# Design review: a minibinder against a Bacteroidota LytTR-type domain

The binder covered a largely helical face of an HTH LytTR-type domain-containing protein from Bacteroidota, where hydrophobic side chains lie among charged ones. All structures and binding changes here were computed, not measured.

Target sequence: MVSTKKKNQPASTGPNSKIVVKTKRHTHIFKSDDIVRCESDRNYTMIYFSDGKKMLSSKTLKYFDDHLTKSGFLRIHQSHLINPDFMTRFENGKNTGSVTLSDSTSVPVSFRKKTSIREFFELFEMKYTNYE

Starting binder, 90 residues: MLEEIRELRRSDLSSAEKKAAVRRIAAAAFEERYGELAARSEAARERVRFFRGLGIWMLKRALTFAVRRGMSAEEFQKNVRIPDRLPLDD

The predicted pose of the binder on its target:
């Protein structure tokens, strides 16, 4: 429950935000903390949960992108939206990048974001010094 | 912030509470630095949100490594730099 409005995030972007997931038969409410990633399936979205279950939603990935970005989810690819709390590894290949999640899934990083992510992580490298 | 993590490890908090606190400490490091950038436009807001999330993830890994290795706060600060700007994109 948010403190001010049931539909709004409060000033904090807490991990306990809720999201509505519509399927063909039911409407479900989940905590964003329980979602590992969302993957585009044409006009549908497959939702992967931390308990290993998955659910096919009648909403597109854009719907989840718009609603889960406020909870810190990252759109790393046209087909993939991930929860960084479950991200265990980022690999920067020569032509492609990928992210490994806690369920051992590897998802691609779009070409446009690959270079920007690599540059950002290089600024963070633990061997960076001010004296060369 | 490394000293705050060390104090957390000695506390009676549950494992879940400690993980949440580490996330909060890492997030605070980015809040002031990127706030003004995010206010400039909707595109800037989305870019800040994206890289702040990645920065929090990276900082959490660096902090965990530093604590396991017994790294001093001074050594940590020399080797970990939070970027003061975002990569160019488009």
């Amino acid at each position: 429950m948010v403190s001010t409005k049931k539909k709004n995030q409060p000033a904090s972007t807490g991990p306990n935000s809720k999201i509505v997931v519509k399927t063909k038969r039911h409407t479900h409410i989940f905590k964003s903390d329980d979602i590992v990633r969302c993957e585009s399936d044409r006009n549908y979205t497959m939702i992967y949960f931390s308990d290993g279950k998955k659910m096919l939603s009648s909403k597109t990935l854009k719907y989840f992108d718009d609603h889960l970005t406020k909870s810190g989810f990252l759109r790393i690819h046209q087909s993939h939206l991930i929860n960084p709390d479950f991200m265990t590894r980022f690999e920067n290949g020569k032509n492609t990048g990928s992210v490994t999640l806690s369920d051992s899934t590897s998802v691609p990083v779009s070409f446009r974001k690959k270079t920007s992510i690599r540059e950002f992580f290089e600024l963070f490298e633990m061997k960076y010094t001010n004296y060369e | 912030m490394l000293e705050e993590i060390r104090e957390l490890r000695r506390s009676d908090l549950s494992s879940a509470e400690k993980k949440a606190a580490v996330r909060r400490i890492a997030a605070a490091a980015f809040e002031e630095r990127y706030g003004e950038l995010a206010a400039r436009s909707e595109a800037a807001r989305e870019r800040v949100r994206f890289f702040r999330g990645l920065g929090i993830w990276m900082l959490k890994r660096a902090l965990t490594f530093a604590v396991r290795r017994g790294m001093s706060a001074e050594e940590f600060q020399k080797n970990v730099r939070i970027p003061d700007r975002l990569p160019l994109d488009d």

At the start, the binder's third helix laid F50, F51, L54, W57 and M58 across a patch including target L74, I117, F120, F121 and F124. A later loop placed binder P83 and P87 against the target helix bearing F120. Each design was made from, and compared with, the best so far, called the parent.

## 1. P87G

P87G was predicted to be deleterious. The binder's proline had rested on target S116, E119 and F120, whereas glycine only grazed target L123, and the pose shifted. Losing the ring probably cost both nonpolar surface and loop rigidity.

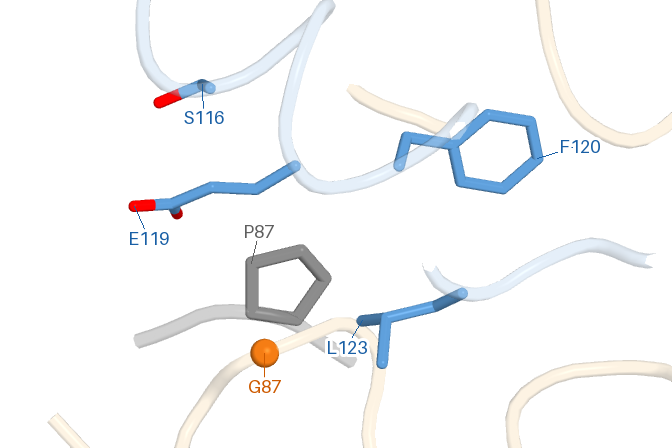
P87G near target S116, E119, F120 and L123, with the old side chain gray, the new one orange and target residues blue. In every panel, a dashed line is a polar contact in that particular model; only those that persist from model to model count as bonds in the text.

## 2. A27W

Computed binding went up with A27W. Alanine, in the binder's second helix, had made no lasting contact, but tryptophan reached target T13, S71 and G72. Its broad ring plausibly covered surface that a methyl group could not reach. This design became the parent.

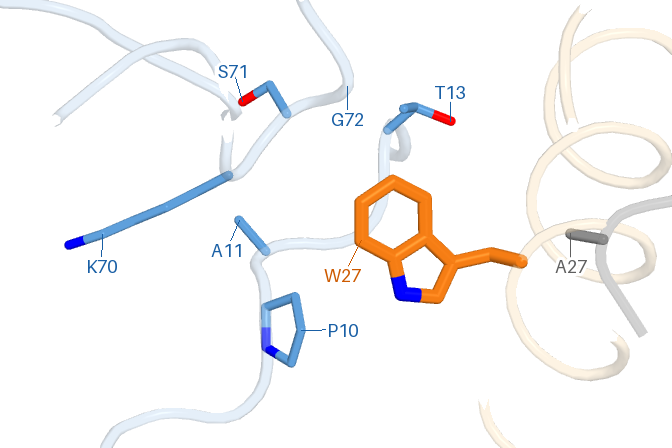
A27W beside target T13, K70, S71 and G72.

## 3. N79M

N79M scored far below the parent in predicted binding. Asparagine, in the binder's fourth helix, had lain against target K127, with a hydrogen bond between their backbones. Methionine met target Y128 instead, and binder P83 and P87 lost hold of target F120. The new side chain may have displaced the backbone and the following loop.

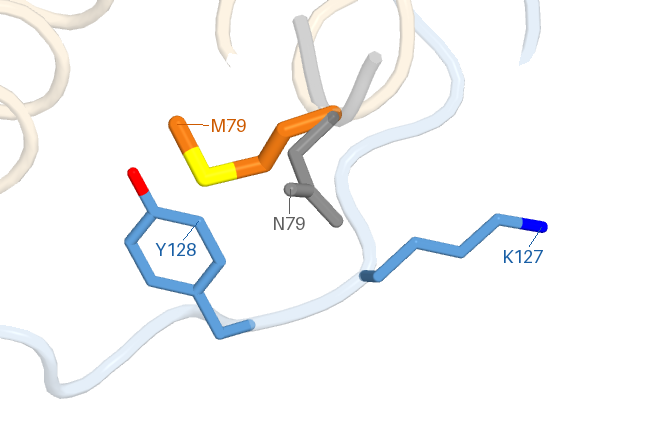
N79M with target K127 and Y128.

## 4. L54M

L54M underperformed in silico. Methionine kept leucine's contacts with target I117, F120 and F121 and added L74 and M87, while binder F51, R61 and V80 lost contacts. Compact, branched leucine may fit this central site better than a longer, flexible chain.

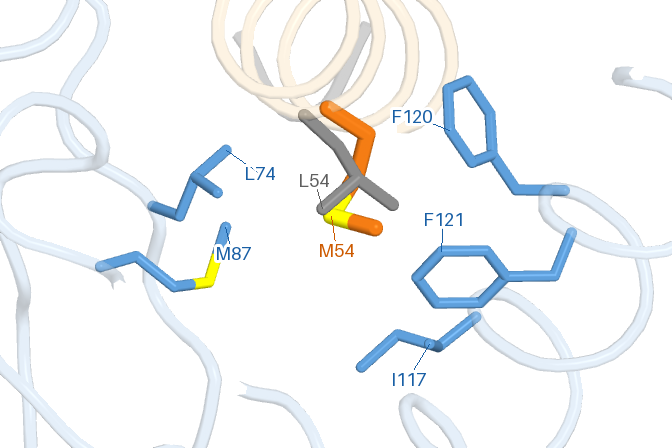
L54M among target L74, M87, I117, F120 and F121.

## 5. G53P/L54Y/R68F

Together, G53P/L54Y/R68F lowered computed binding. Proline settled against target L74, tyrosine added target I76 to leucine's partners, and position 68 stayed off the interface. Binder F50 lost target L74. A proline within the helix or crowding by tyrosine could be responsible, but neither was tested alone.

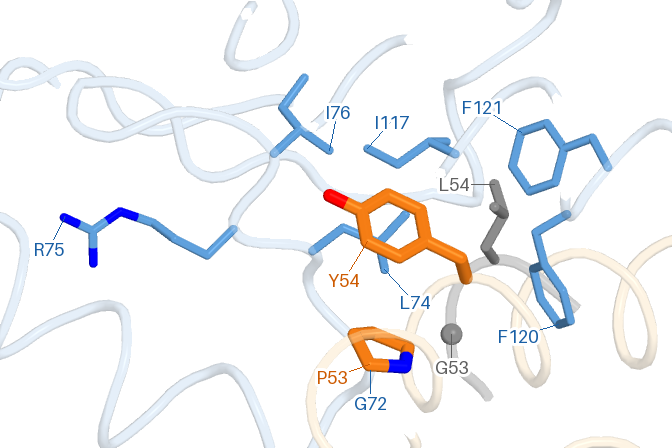
L54Y and G53P near target L74, I76, I117, F120 and F121.

## 6. F65S/N79S/P83G

F65S/N79S/P83G was predicted to be strongly deleterious. No reliable pose emerged, so the new contacts are unknown. In the parent, F65 had touched target Y131, N79 had held K127, and P83 had lain on F120, L123 and F124. Shrinking all three probably removed too much support.

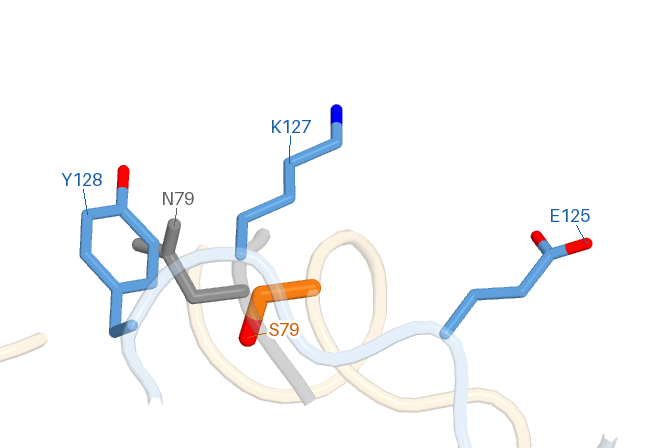
N79S near target E125, K127 and Y128.

## 7. V22I/M58Y

Computed binding fell sharply with V22I/M58Y. Position 22 made no persistent contact in either form. Tyrosine kept methionine's partners, target F120 and F124, traded F121 and M126 for Y128, and hydrogen-bonded to the F124 backbone. The pose moved, and binder F30, R61 and V80 lost contacts, which may have outweighed the new bond.

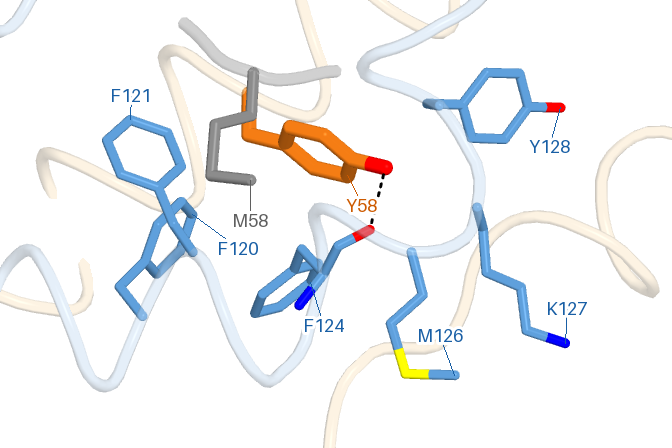
M58Y among target F120, F121, F124, M126 and Y128.

## 8. R23Q/F30Y/D89E

The R23Q/F30Y/D89E design underperformed in silico. Glutamine lay against target P15, giving up arginine's salt bridge to D85 and hydrogen bond to the S71 backbone. Tyrosine only brushed target F124, where phenylalanine had packed, and glutamate lost aspartate's salt bridge to target R112. Any of these losses could have contributed.

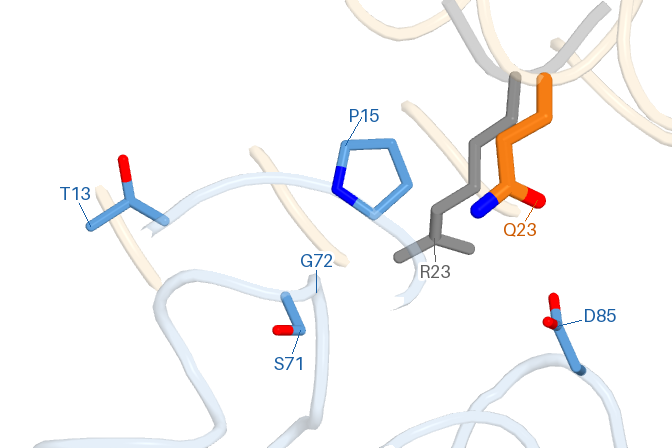
R23Q near target P15, S71 and D85.

## 9. V22I/A39R/L88G

V22I/A39R/L88G was predicted to be beneficial, and all three replacements were carried forward. Positions 22 and 39 stayed clear of the target, and 88 only skimmed target E119 before and after. Elsewhere, binder R49 gained packing on target T69, and binder R52 hydrogen-bonded to that residue's backbone. The replaced residues' own contacts did not explain the gain.

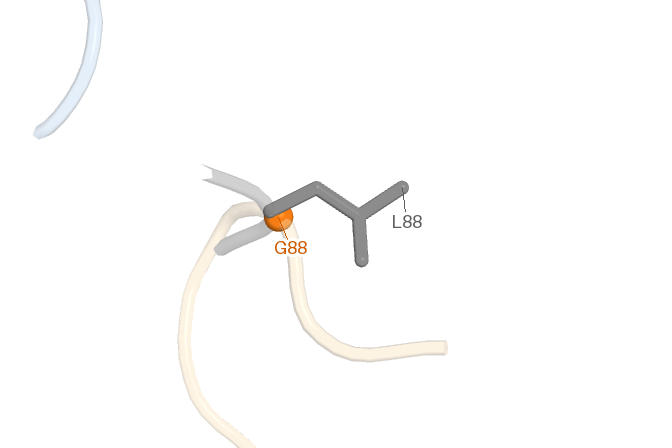
L88G, with no target residue close enough to be drawn.

## 10. E46D/F65Y

E46D/F65Y left computed binding essentially unchanged, so the parent stayed. The shorter aspartate withdrew from the like charges of target D65 and D66, and tyrosine met target Y128 as phenylalanine had. Easing that apparent repulsion brought no net gain in this pair.

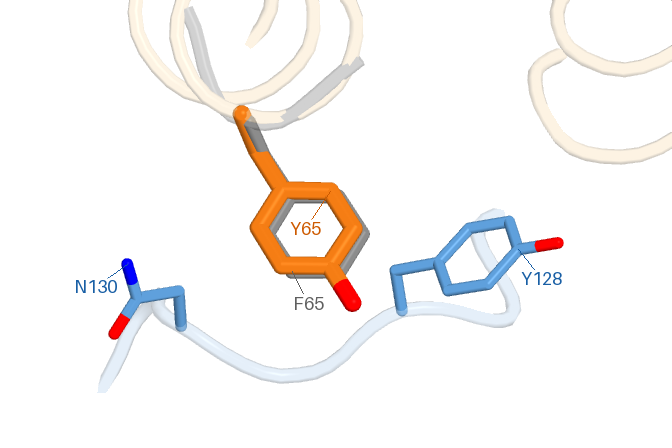
F65Y beside target Y128 and N130.

## 11. A16F/Y34H/R49K

Predicted binding for A16F/Y34H/R49K scored well below the parent's. Phenylalanine grazed target P15 and D33, and histidine lost tyrosine's faint contact with target F120. Lysine kept target T69 and left K70, forming a salt bridge and a hydrogen bond with D65. Binder W27, however, lost target S71 and G72, so a disturbed second helix may have been the cost.

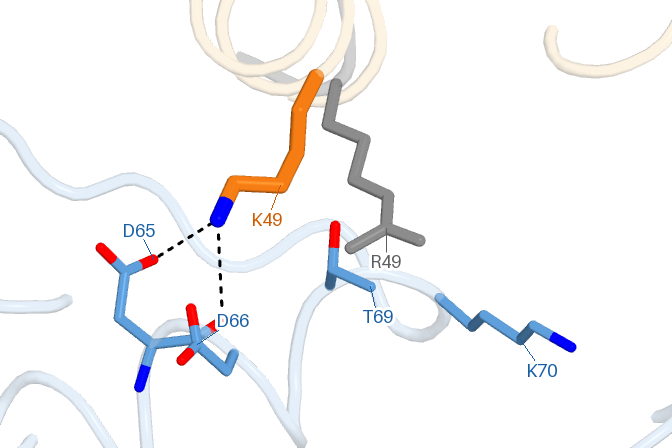
R49K near target D65, D66, T69 and K70.

## 12. L54G/L59V/P87T

With L54G/L59V/P87T, computed binding dropped steeply, and the complex could not be modelled with confidence. Binder L54 had sat on target I117, F120 and F121, and P87 on E119, F120 and L123, while L59 had been marginal. Glycine likely emptied the central site and loosened the helix, though the other replacements may share the blame.

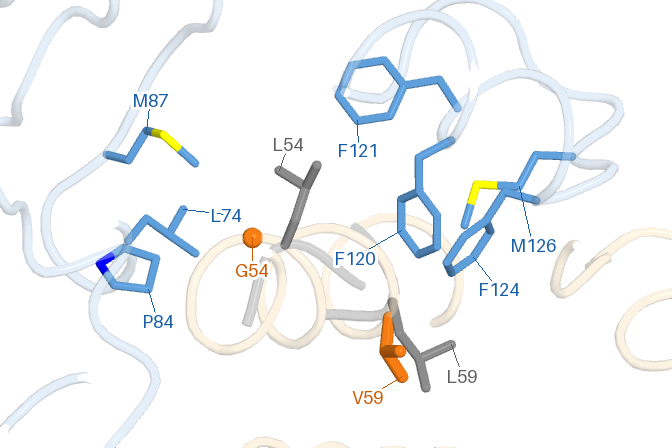
L54G and L59V, laid onto the parent's pose, near target L74, F120, F121 and F124.

## 13. F51Q/N79Y/P83H

F51Q/N79Y/P83H underperformed badly in silico. It gave no dependable pose. Binder F51 had covered target S116 and F120, N79 had engaged K127 and Y128, and P83 had covered F120, L123 and F124. More polar side chains at 51 and 83 probably suited this oily surface poorly, and tyrosine may have disturbed the backbone pairing at 79.

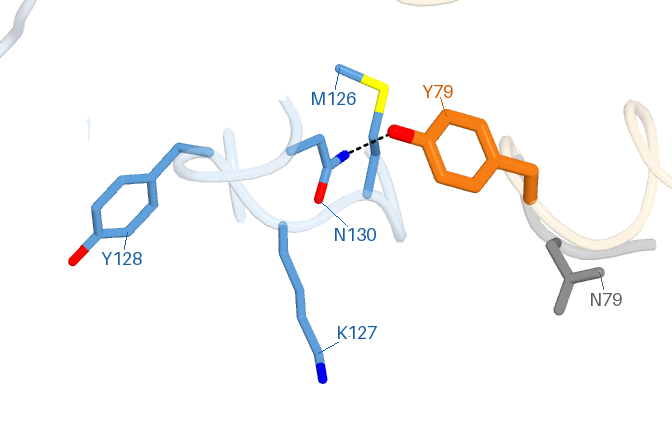
N79Y near target M126, K127, Y128 and N130.

## 14. L59F

L59F was predicted to be neutral and was not kept. Like leucine, phenylalanine made only glancing contact with target F124, suggesting that extra bulk at this edge found little to cover.

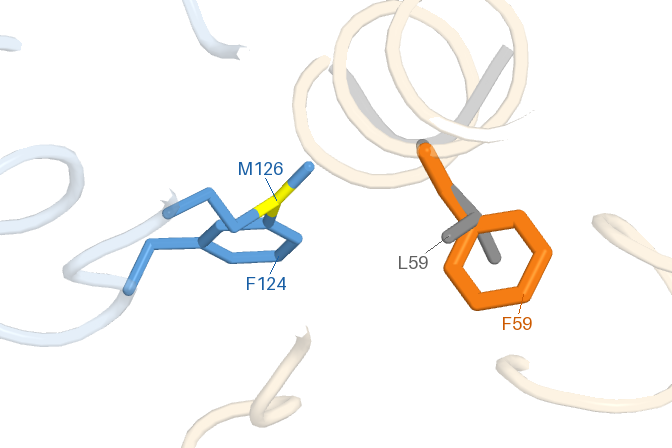
L59F beside target F124 and M126.

## 15. M58I/F65V

Computed binding held about level with M58I/F65V, and the parent remained. Isoleucine preserved methionine's contacts with target F121, F124 and M126 and added F120, while valine let go of target Y128. Either both replacements were tolerated or their effects cancelled.

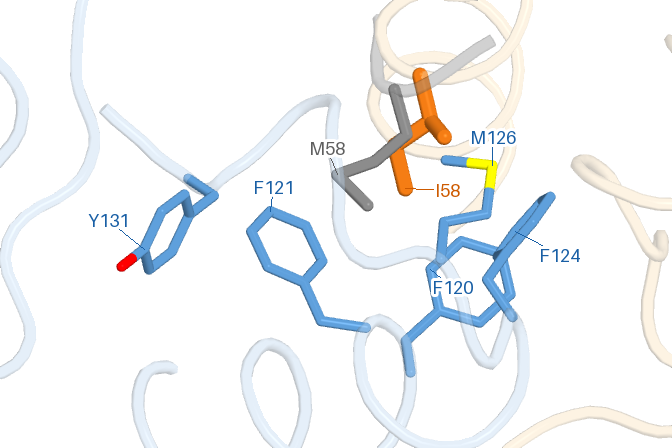
M58I among target F120, F121, F124 and M126.

## 16. R49K/M58Y

R49K/M58Y outperformed the parent in silico and was kept. Lysine retained target T69 but not K70, and tyrosine lay on target F120, F124 and M126, giving up F121. The pose shifted, bringing binder Y34 onto target F124 and letting binder W57 hydrogen-bond to the target P84 backbone. Each replacement had appeared in a much poorer design (7 and 11), so their value seems to depend on the surrounding sequence and pose.

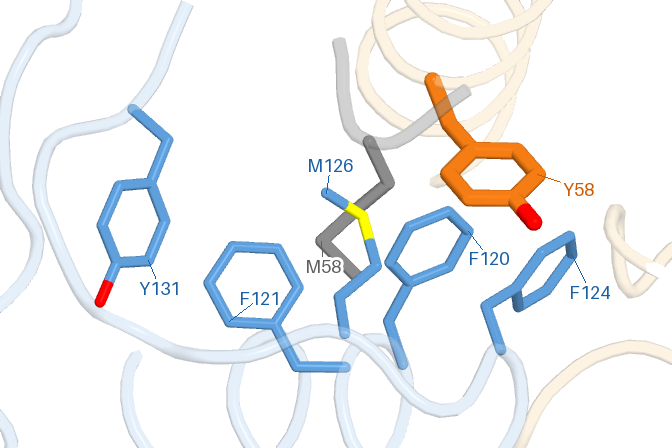
M58Y among target F120, F121, F124 and M126.

## What the predictions favor

The best design carried V22I/A27W/A39R/R49K/M58Y/L88G. It scored far above the start in predicted binding, with a confidently modelled interface.

Final binder: MLEEIRELRRSDLSSAEKKAAIRRIAWAAFEERYGELARRSEAARERVKFFRGLGIWYLKRALTFAVRRGMSAEEFQKNVRIPDRLPGDD

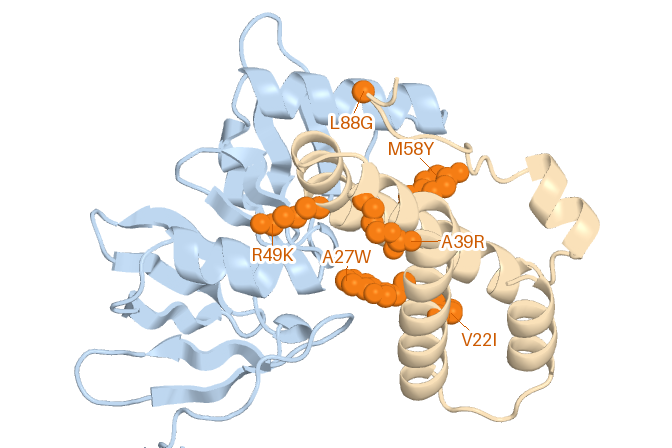
The final complex, with the target pale blue, the binder pale orange and side chains that differ from the start as orange spheres.

The predictions favor a hydrophobic helix face over target L74, I117, F120, F121 and F124. Binder F50, F51 and W57 supplied aromatic rings, although none was varied alone. Leucine was preferred at 54, where every design with a substitute did worse. Position 58 accepted methionine or isoleucine, and tyrosine in the right setting.

Around that core, the predictions favor a large aromatic residue at binder 27, near target S71, and prolines at 83 and 87 against the helix bearing target L123. Asparagine at 79 is best retained, although it was not among the final design's contacts. Basic residues suited the acidic rim, where binder R23, K60 and R81 finally paired with target D33, D85 and E125, respectively.

The predictions argue against glycine or polar residues at the nonpolar anchors, and against trusting an added contact that comes with losses elsewhere in the interface.